Scientist: How does a small protein grip a surface that mixes exposed strand backbone, nonpolar patches and polar loops, when any polar group it buries must give up water? That is the problem posed by this SCP domain-containing protein from Pentapetalae.

The target sequence is: MVWDANVAAYAQNYANERRGDCNLVHSSGGPYGENLAKGSGDFTGTAAVNSWVGEKASYDHNSNTCAQGAVCGHYTQVVWRNSVKLGCARVQCTNNGWWFVICSYSPRGNYVGQSPY

The starting 73-residue minibinder is: QRFRRDGYDVTVEDEPLPDSPDPSRYDPYHYELTVTARRGDRRGSLSMPIPSASRNNDRVTAALFAPIKAELA

A model of the two together, with the target as the first chain:
Amino acid sequence: MVWDANVAAYAQNYANERRGDCNLVHSSGGPYGENLAKGSGDFTGTAAVNSWVGEKASYDHNSNTCAQGAVCGHYTQVVWRNSVKLGCARVQCTNNGWWFVICSYSPRGNYVGQSPY
Amino acid sequence: QRFRRDGYDVTVEDEPLPDSPDPSRYDPYHYELTVTARRGDRRGSLSMPIPSASRNNDRVTAALFAPIKAELA
């Protein structure tokens, strides 16, 4: 997966749009897969990625299923084989001082019925 | 919801997110889950979007707690 300036610009623009409320609402109209997280203090891009990848513990590749009630969609997008371009942004929200992190993926992953790898 | 885990005081909260205005994009993630861990005078919080079916799920809570624990260690 390779950093892409256009994907990163999309992520930066959306992060800027969210600075005022810090809500983890997915962007609209974009062609990319998308992972969101926010955290207090020194919340880093690495910490965001670690939170998404931590969903691996609930994911079963053999059956391509997620444990009942768990969340796996952030992990499956991170490892989505056909998503070859990546761009991320990190902004500090003006309403609460937390850090909002977005990563965008091109082509998007997480198609229903498809396995990430 | 509040409990102790690995020596931390853990608080778990969820709140509805505003609806996305884009009906062309499937988005099941309607709640924002926040996990806060405290030990002594240190604390950290992490939030992620989750679907409603994932509310009150120990696996989901654990996935958010682990990165906070690593940061506070």
């Amino acid at each position: 997966m390779v950093w892409d300036a256009n994907v990163a610009a999309y992520a930066q623009n959306y992060a800027n749009e969210r600075r005022g409320d810090c809500n983890l609402v997915h962007s609209s109209g974009g062609p990319y897969g998308e992972n969101l997280a926010k955290g207090s203090g020194d919340f880093t891009g690495t910490a965001a990625v670690n939170s998404w990848v931590g969903e691996k513990a609930s994911y079963d590749h053999n059956s391509n299923t997620c444990a009942q009630g768990a969340v796996c969609g952030h992990y499956t997008q991170v490892v989505w084989r056909n998503s070859v371009k990546l761009g991320c942004a990190r902004v500090q929200c003006t309403n609460n001082g937390w850090w909002f992190v977005i990563c965008s993926y091109s082509p998007r992953g997480n198609y229903v019925g498809q396995s990430p790898y | 919801q509040r409990f102790r885990r690995d020596g931390y005081d853990v608080t778990v909260e969820d709140e509805p997110l505003p609806d996305s205005p884009d009906p062309s994009r499937y988005d099941p993630y309607h709640y924002e889950l926040t996990v806060t861990a405290r030990r002594g005078d240190r604390r950290g919080s992490l939030s992620m979007p989750i679907p409603s079916a994932s509310r009150n799920n120990d696996r989901v809570t654990a996935a958010l707690f682990a990165p906070i624990k690593a940061e506070l260690a």

Colleague: The structures here are computed, and so is every gain or loss in binding, with no measurement to confirm them. Each round is compared with the parent sequence, the best design up to that point.

Scientist: What does P21D/E71Q do?

Colleague: Predicted affinity is higher, so both substitutions carry forward. Loop position 21 only grazes target Ser28, before and after. In the binder's helix, Glu71 brushes target Phe43, while Gln71 also approaches Ser40 and Asp42. Removing a negative charge near that aspartate may help, though the substitutions are not separated.

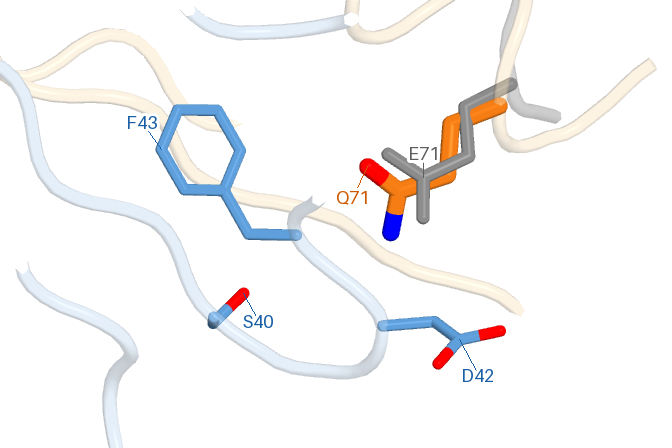
E71Q beside target Ser40, Asp42 and Phe43, with the old side chain gray, the new one orange and target residues blue. In every panel, a dashed line is a polar contact in that particular model; a bond that most other predictions lack is treated as absent in the text.

Scientist: And D19G/H30E/R43E?

Colleague: It ranks better and becomes the parent sequence. None of these loop and strand positions touches the target steadily, in either form. Elsewhere, binder Asp27 gains a hydrogen bond to target His26, and binder Tyr29 gains packing against His26 and Val71. Any benefit seems indirect.

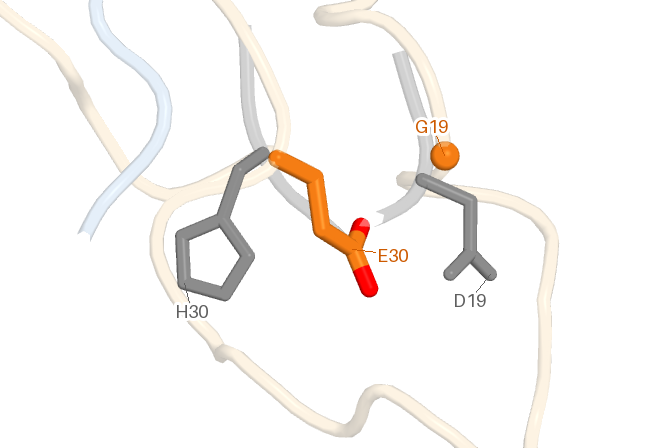
D19G and H30E, with no target residue close enough to draw.

Scientist: What about E32F/S45Y/R59I?

Colleague: Predicted affinity is far lower, and no reliable binding arrangement emerges. In the parent, strand residue Glu32 lies against target Leu24 and forms a salt bridge with Lys38. Binder Ser45 pairs backbones with target Ser40 and touches Trp98, while helical Arg59 rests on target Ala67 and Ala70. Phenylalanine cannot keep the salt bridge, but any of the substitutions could be responsible.

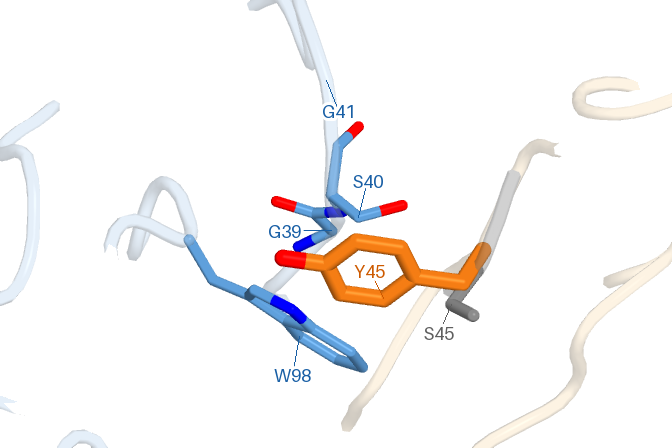
S45Y laid onto the parent's pose, near target Gly39, Ser40, Gly41 and Trp98.

Scientist: How does R25T/E32D fare?

Colleague: It ranks much worse. Binder Asp32 keeps the salt bridge to target Lys38 but loses Leu24, suggesting that glutamate's extra methylene matters as well as its charge. Loop residue Arg25 hardly engages the target, whereas Thr25 meets target Arg108. The binder's Asp27 and Tyr29 also release target His26.

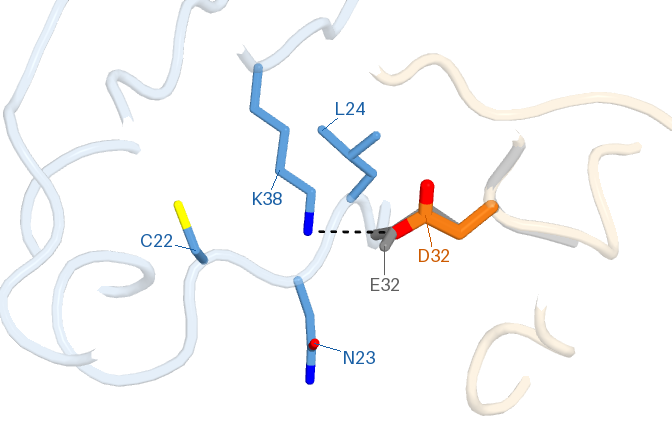
E32D with target Cys22, Asn23, Leu24 and Lys38.

Scientist: What happens with R25T/P49M?

Colleague: Predicted affinity decreases sharply. The binder's strand residue Pro49 nestles against target Leu24, Leu36 and His74. Met49 keeps Leu24 and reaches His26 but gives up the other partners, so a compact ring may fit better than a flexible chain. This time binder Thr25 has no lasting contact.

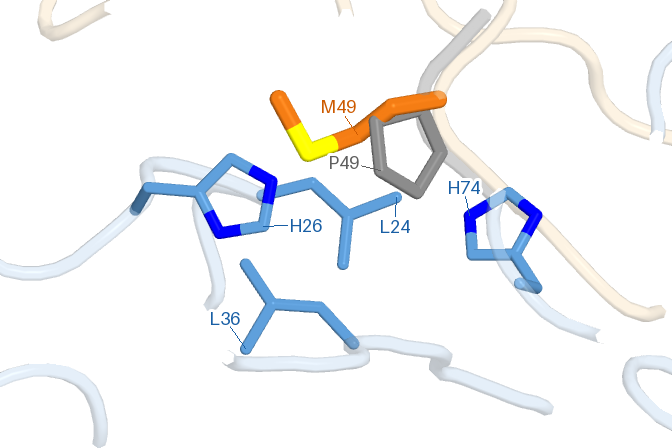
P49M with target Leu24, His26, Leu36 and His74.

Scientist: And D27Y/S54T, in the binder's loops?

Colleague: That pair is expected to reduce affinity. Tyr27 leans on target His26, replacing aspartate's hydrogen bond. Ser54 bonds to the backbone of target Gly69 and Ala70, but Thr54 does not, perhaps because its added methyl group hinders the approach.

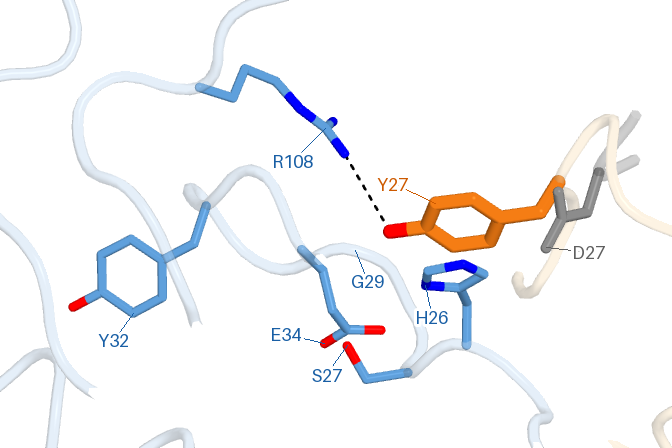
D27Y near target His26, Tyr32, Glu34 and Arg108.

Scientist: What comes of R25T/L46F/A53F?

Colleague: Predicted affinity is much lower. Binder Leu46, on a strand, touches target Phe43, and Phe46 adds Ala37 and Ser51. In the binder's loops, Phe53 settles on target Gly69, which alanine only skims, and Thr25 meets target Arg108 and Tyr111. Yet binder Asp27 loses target His26, and binder Tyr29 loses target Val71. The added bulk may disturb existing contacts.

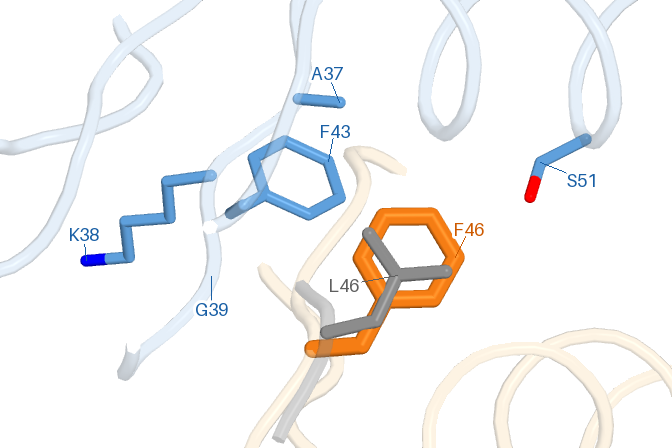
L46F with target Ala37, Phe43 and Ser51.

Scientist: How about T11I/D27E/Q71E?

Colleague: This ranks far worse. Strand position 11 stays clear of the target. The longer Glu27 loses the bond to target His26 and just brushes Gly73. In the current parent, binder Gln71 hydrogen-bonds to the backbone of target Ser40, whereas Glu71 lies against target Ala47. A carboxylate cannot donate a hydrogen bond as an amide can, which may contribute.

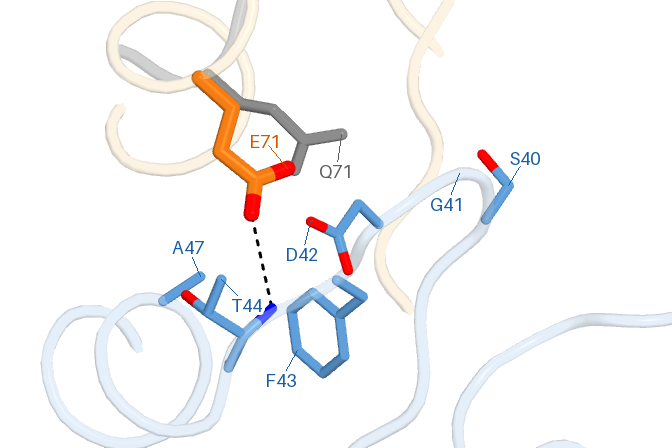
Q71E near target Ser40, Asp42, Phe43 and Ala47.

Scientist: What does L17I/G44Q/M48K give?

Colleague: Predicted affinity decreases greatly. Loop residue Ile17 preserves leucine's packing on target Leu24 and Val25. On the binder's strand, Gln44 bonds to the backbone of target Ser40, which glycine scarcely touches. Met48 sits among target Ala37, Ser51, Trp52 and His74. Lys48 loses Ala37 but gains a backbone bond to Ser51 and a salt bridge to Glu55. Those gains may not repay the cost of partly burying a charge.

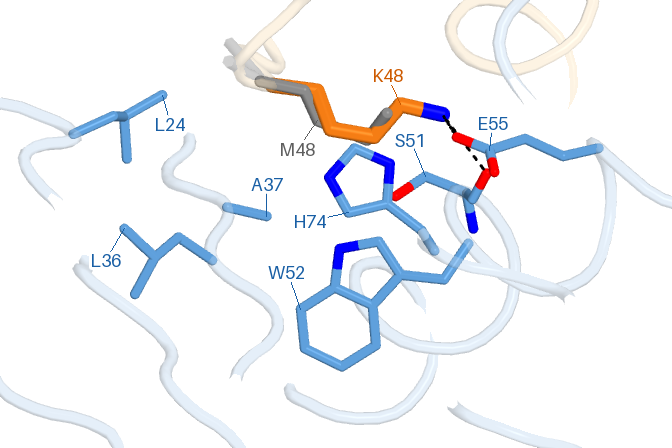
M48K among target Ala37, Ser51, Trp52, Glu55 and His74.

Scientist: And P18Y/S45W?

Colleague: It is expected to reduce affinity substantially. Loop residue Pro18 rests on target Asn23, while Tyr18 merely grazes Val25. Binder Trp45 retains serine's backbone pairing with target Ser40 and spreads over Gly39, Ser40 and Trp98. However, binder Leu46 loses target Phe43 and binder Met48 loses target Ser51, so the large ring may shift the strand.

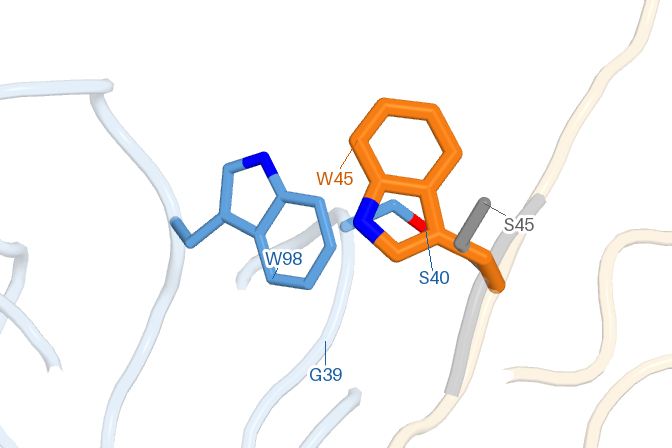
S45W with target Gly39, Ser40 and Trp98.

Scientist: What is the outcome for L17K/Q71K?

Colleague: Predicted affinity is lower. Binder Lys71 keeps the bond to target Ser40. Lys17 trades leucine's packing on target Leu24 and Val25 for a bond to the Leu24 backbone, and binder Asp27 and Tyr29 let go of target His26. The lost packing is a plausible cause.

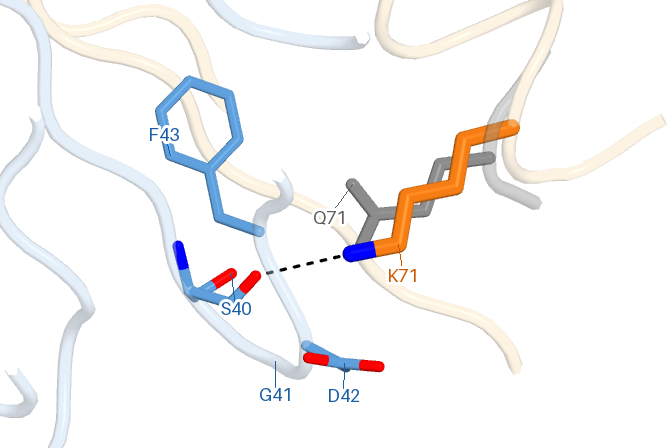
Q71K near target Ser40, Gly41, Asp42 and Phe43.

Scientist: What about Y29A/E32V/P49S?

Colleague: The variant ranks much worse. The binder's loop residue Tyr29 spans target His26, Val71 and His74, and alanine reaches none of them. Val32 holds target Leu24 but cannot form the Lys38 salt bridge. Ser49 only skims the surface that proline covers. Each loss could contribute.

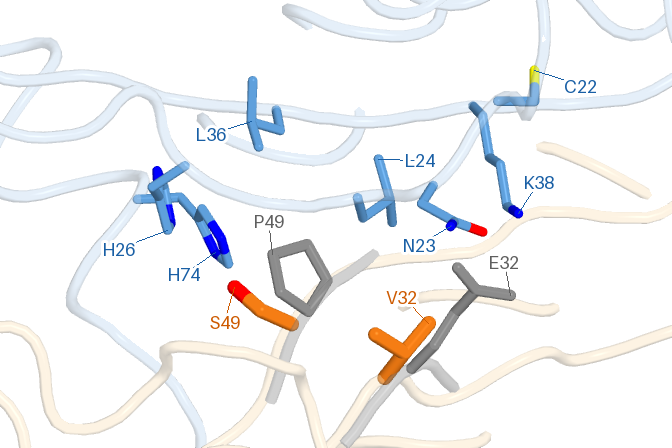
P49S and E32V near target Leu24, Leu36, Lys38 and His74.

Scientist: And Y29K/Q71L?

Colleague: Predicted affinity is far lower. Binder Lys29, like alanine, finds no stable contact, which suggests that length cannot replace a ring here. Leu71 exchanges glutamine's bond to target Ser40 for packing on target Phe43 and Ala47.

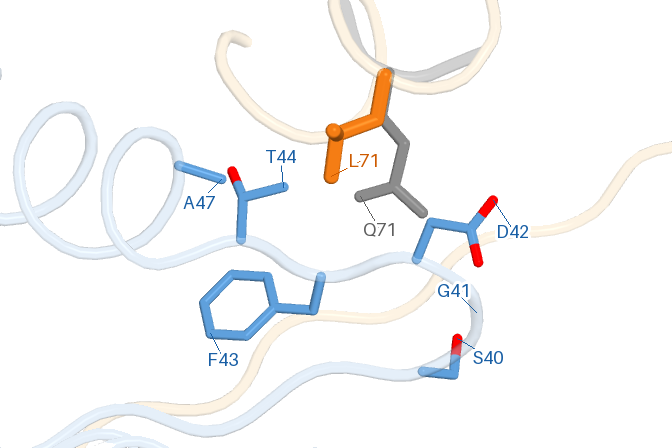
Q71L near target Ser40, Phe43 and Ala47.

Scientist: How does E32Y/L46R/R59E do?

Colleague: It ranks far worse, without a dependable model of the complex. The binder loses the acid that pairs with target Lys38, gains a charge where leucine meets target Phe43, and reverses the charge beside target Ala67 and Ala70. The earlier unresolved complex also changes binder positions 32 and 59, so neither can be singled out.

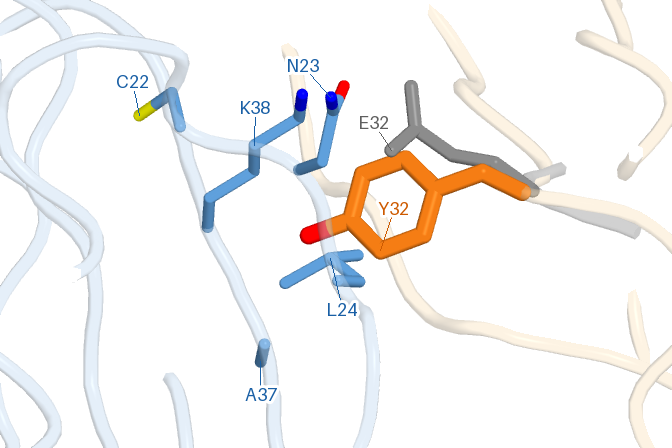
E32Y laid onto the parent's pose, near target Leu24, Ala37 and Lys38.

Scientist: What does D27L/S45N/P51K do?

Colleague: Predicted affinity decreases markedly. Binder Asn45 keeps the backbone pairing and adds a hydrogen bond to target Ser40. But Leu27 cannot supply aspartate's bond to target His26, and loop residue Lys51 barely reaches target Val71, where proline fits closely. These losses may outweigh the new bond.

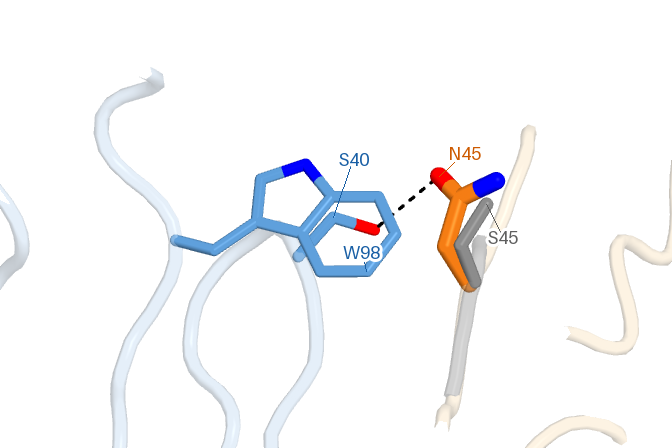
S45N with target Ser40 and Trp98.

Scientist: And D27E/Q71A?

Colleague: That is expected to reduce affinity greatly. Binder Glu27 again misses target His26, so matching aspartate's charge seems insufficient. Ala71 has no side-chain donor for target Ser40 and only brushes Asp42. Binder Met48 also slips from target Ala37 and Trp52.

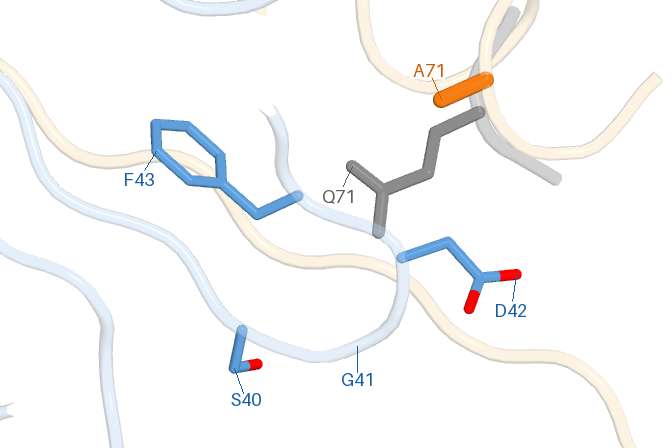
Q71A near target Ser40, Gly41, Asp42 and Phe43.

Scientist: What happens with I50Y/A63L/Q71H?

Colleague: Predicted affinity is much lower. Strand residue Tyr50 touches target Val71, as isoleucine does. In the binder's helix, Ala63 skims target Ser51, whereas Leu63 reaches Gly54 and Glu55. His71 rests on target Asp42 without the Ser40 bond. Binder Ser54 also loses its bonds to target Gly69 and Ala70, perhaps displaced by the added bulk.

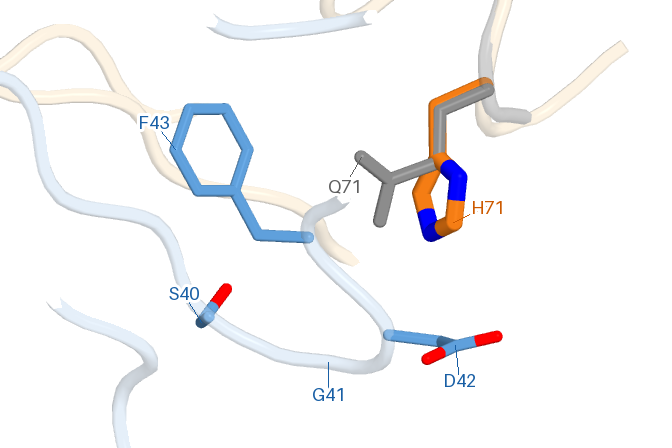
Q71H near target Ser40, Gly41, Asp42 and Phe43.

Scientist: How about S20D/L46I/Q71L?

Colleague: It ranks far worse. Loop residue Asp20 reaches target His26, which serine does not, while binder Tyr29 loses that contact. Ile46 keeps leucine's contact with target Phe43. Leu71 again swaps the target Ser40 bond for packing on Phe43 and Ala47, a possible reason shared with the earlier Q71L round.

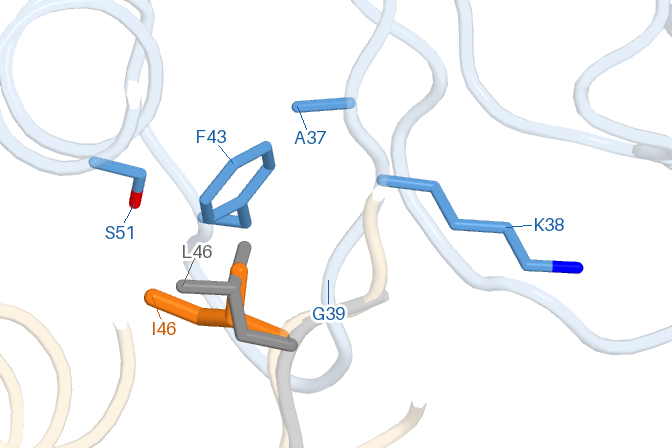
L46I with target Ala37, Phe43 and Ser51.

Scientist: And R25W/Y29F/V60A?

Colleague: Predicted affinity decreases steeply. Binder Trp25 only grazes target Asn110. Phe29 keeps target His26 and His74 but loses Val71. Helical Val60 covers target Ala70 and Val71, while Ala60 hardly reaches Val71. Thinner coverage of that valine may explain the drop.

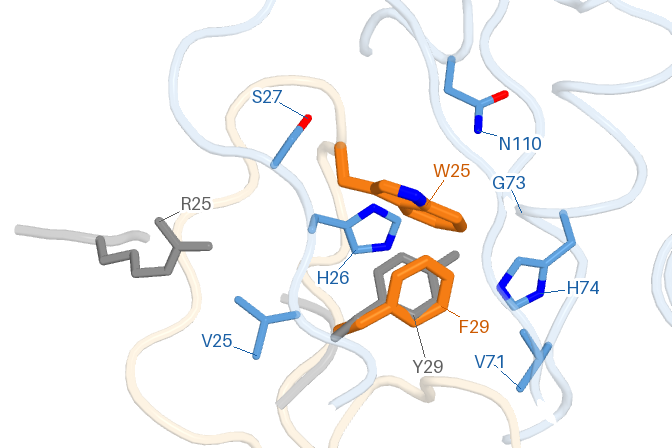
Y29F and R25W near target His26, Val71, His74 and Asn110.

Scientist: Which design comes out best overall?

Colleague: The parent from the second round, carrying D19G/P21D/H30E/R43E/E71Q. Its modelled interface is confident, and its predicted affinity is far higher than the starting design's.

Its sequence is: QRFRRDGYDVTVEDEPLPGSDDPSRYDPYEYELTVTARRGDREGSLSMPIPSASRNNDRVTAALFAPIKAQLA

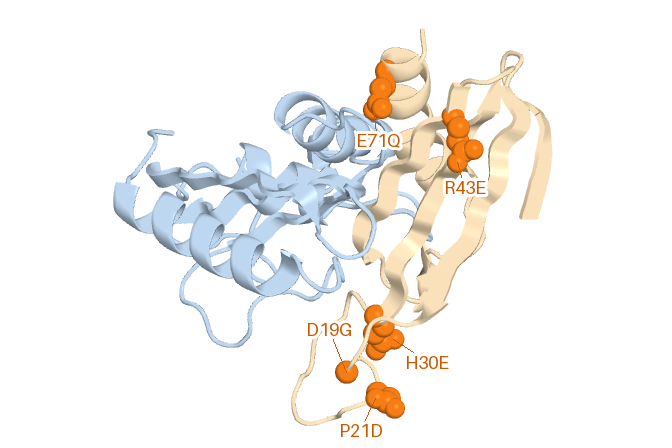
The final complex, with the target pale blue, the binder pale orange and side chains that differ from the start as orange spheres.

Scientist: So what does this target want from a binder?

Colleague: The predictions favor a strand whose Ser45 and Ser47 pair with the backbone of target Ser40 and Lys38. Along it, they favor moderately sized nonpolar side chains: Leu46 against target Phe43, Met48 against target Trp52 and His74, and Pro49 against target Leu24 and Leu36. Binder Tyr29, Ile50, Pro51 and Val60 cover target Val71, and binder Leu17 covers target Leu24 and Val25.

The favored polar groups have the right reach: binder Glu32 for target Lys38, short Asp27 for target His26, small Ser54 for the backbone of target Gly69 and Ala70, and the Gln71 amide for target Ser40.

Every round changes several residues, so these preferences are inferences. They argue against adding bulk to the paired strand, putting charges on nonpolar patches, shrinking the residues around target Val71, and trading established hydrogen bonds for extra packing.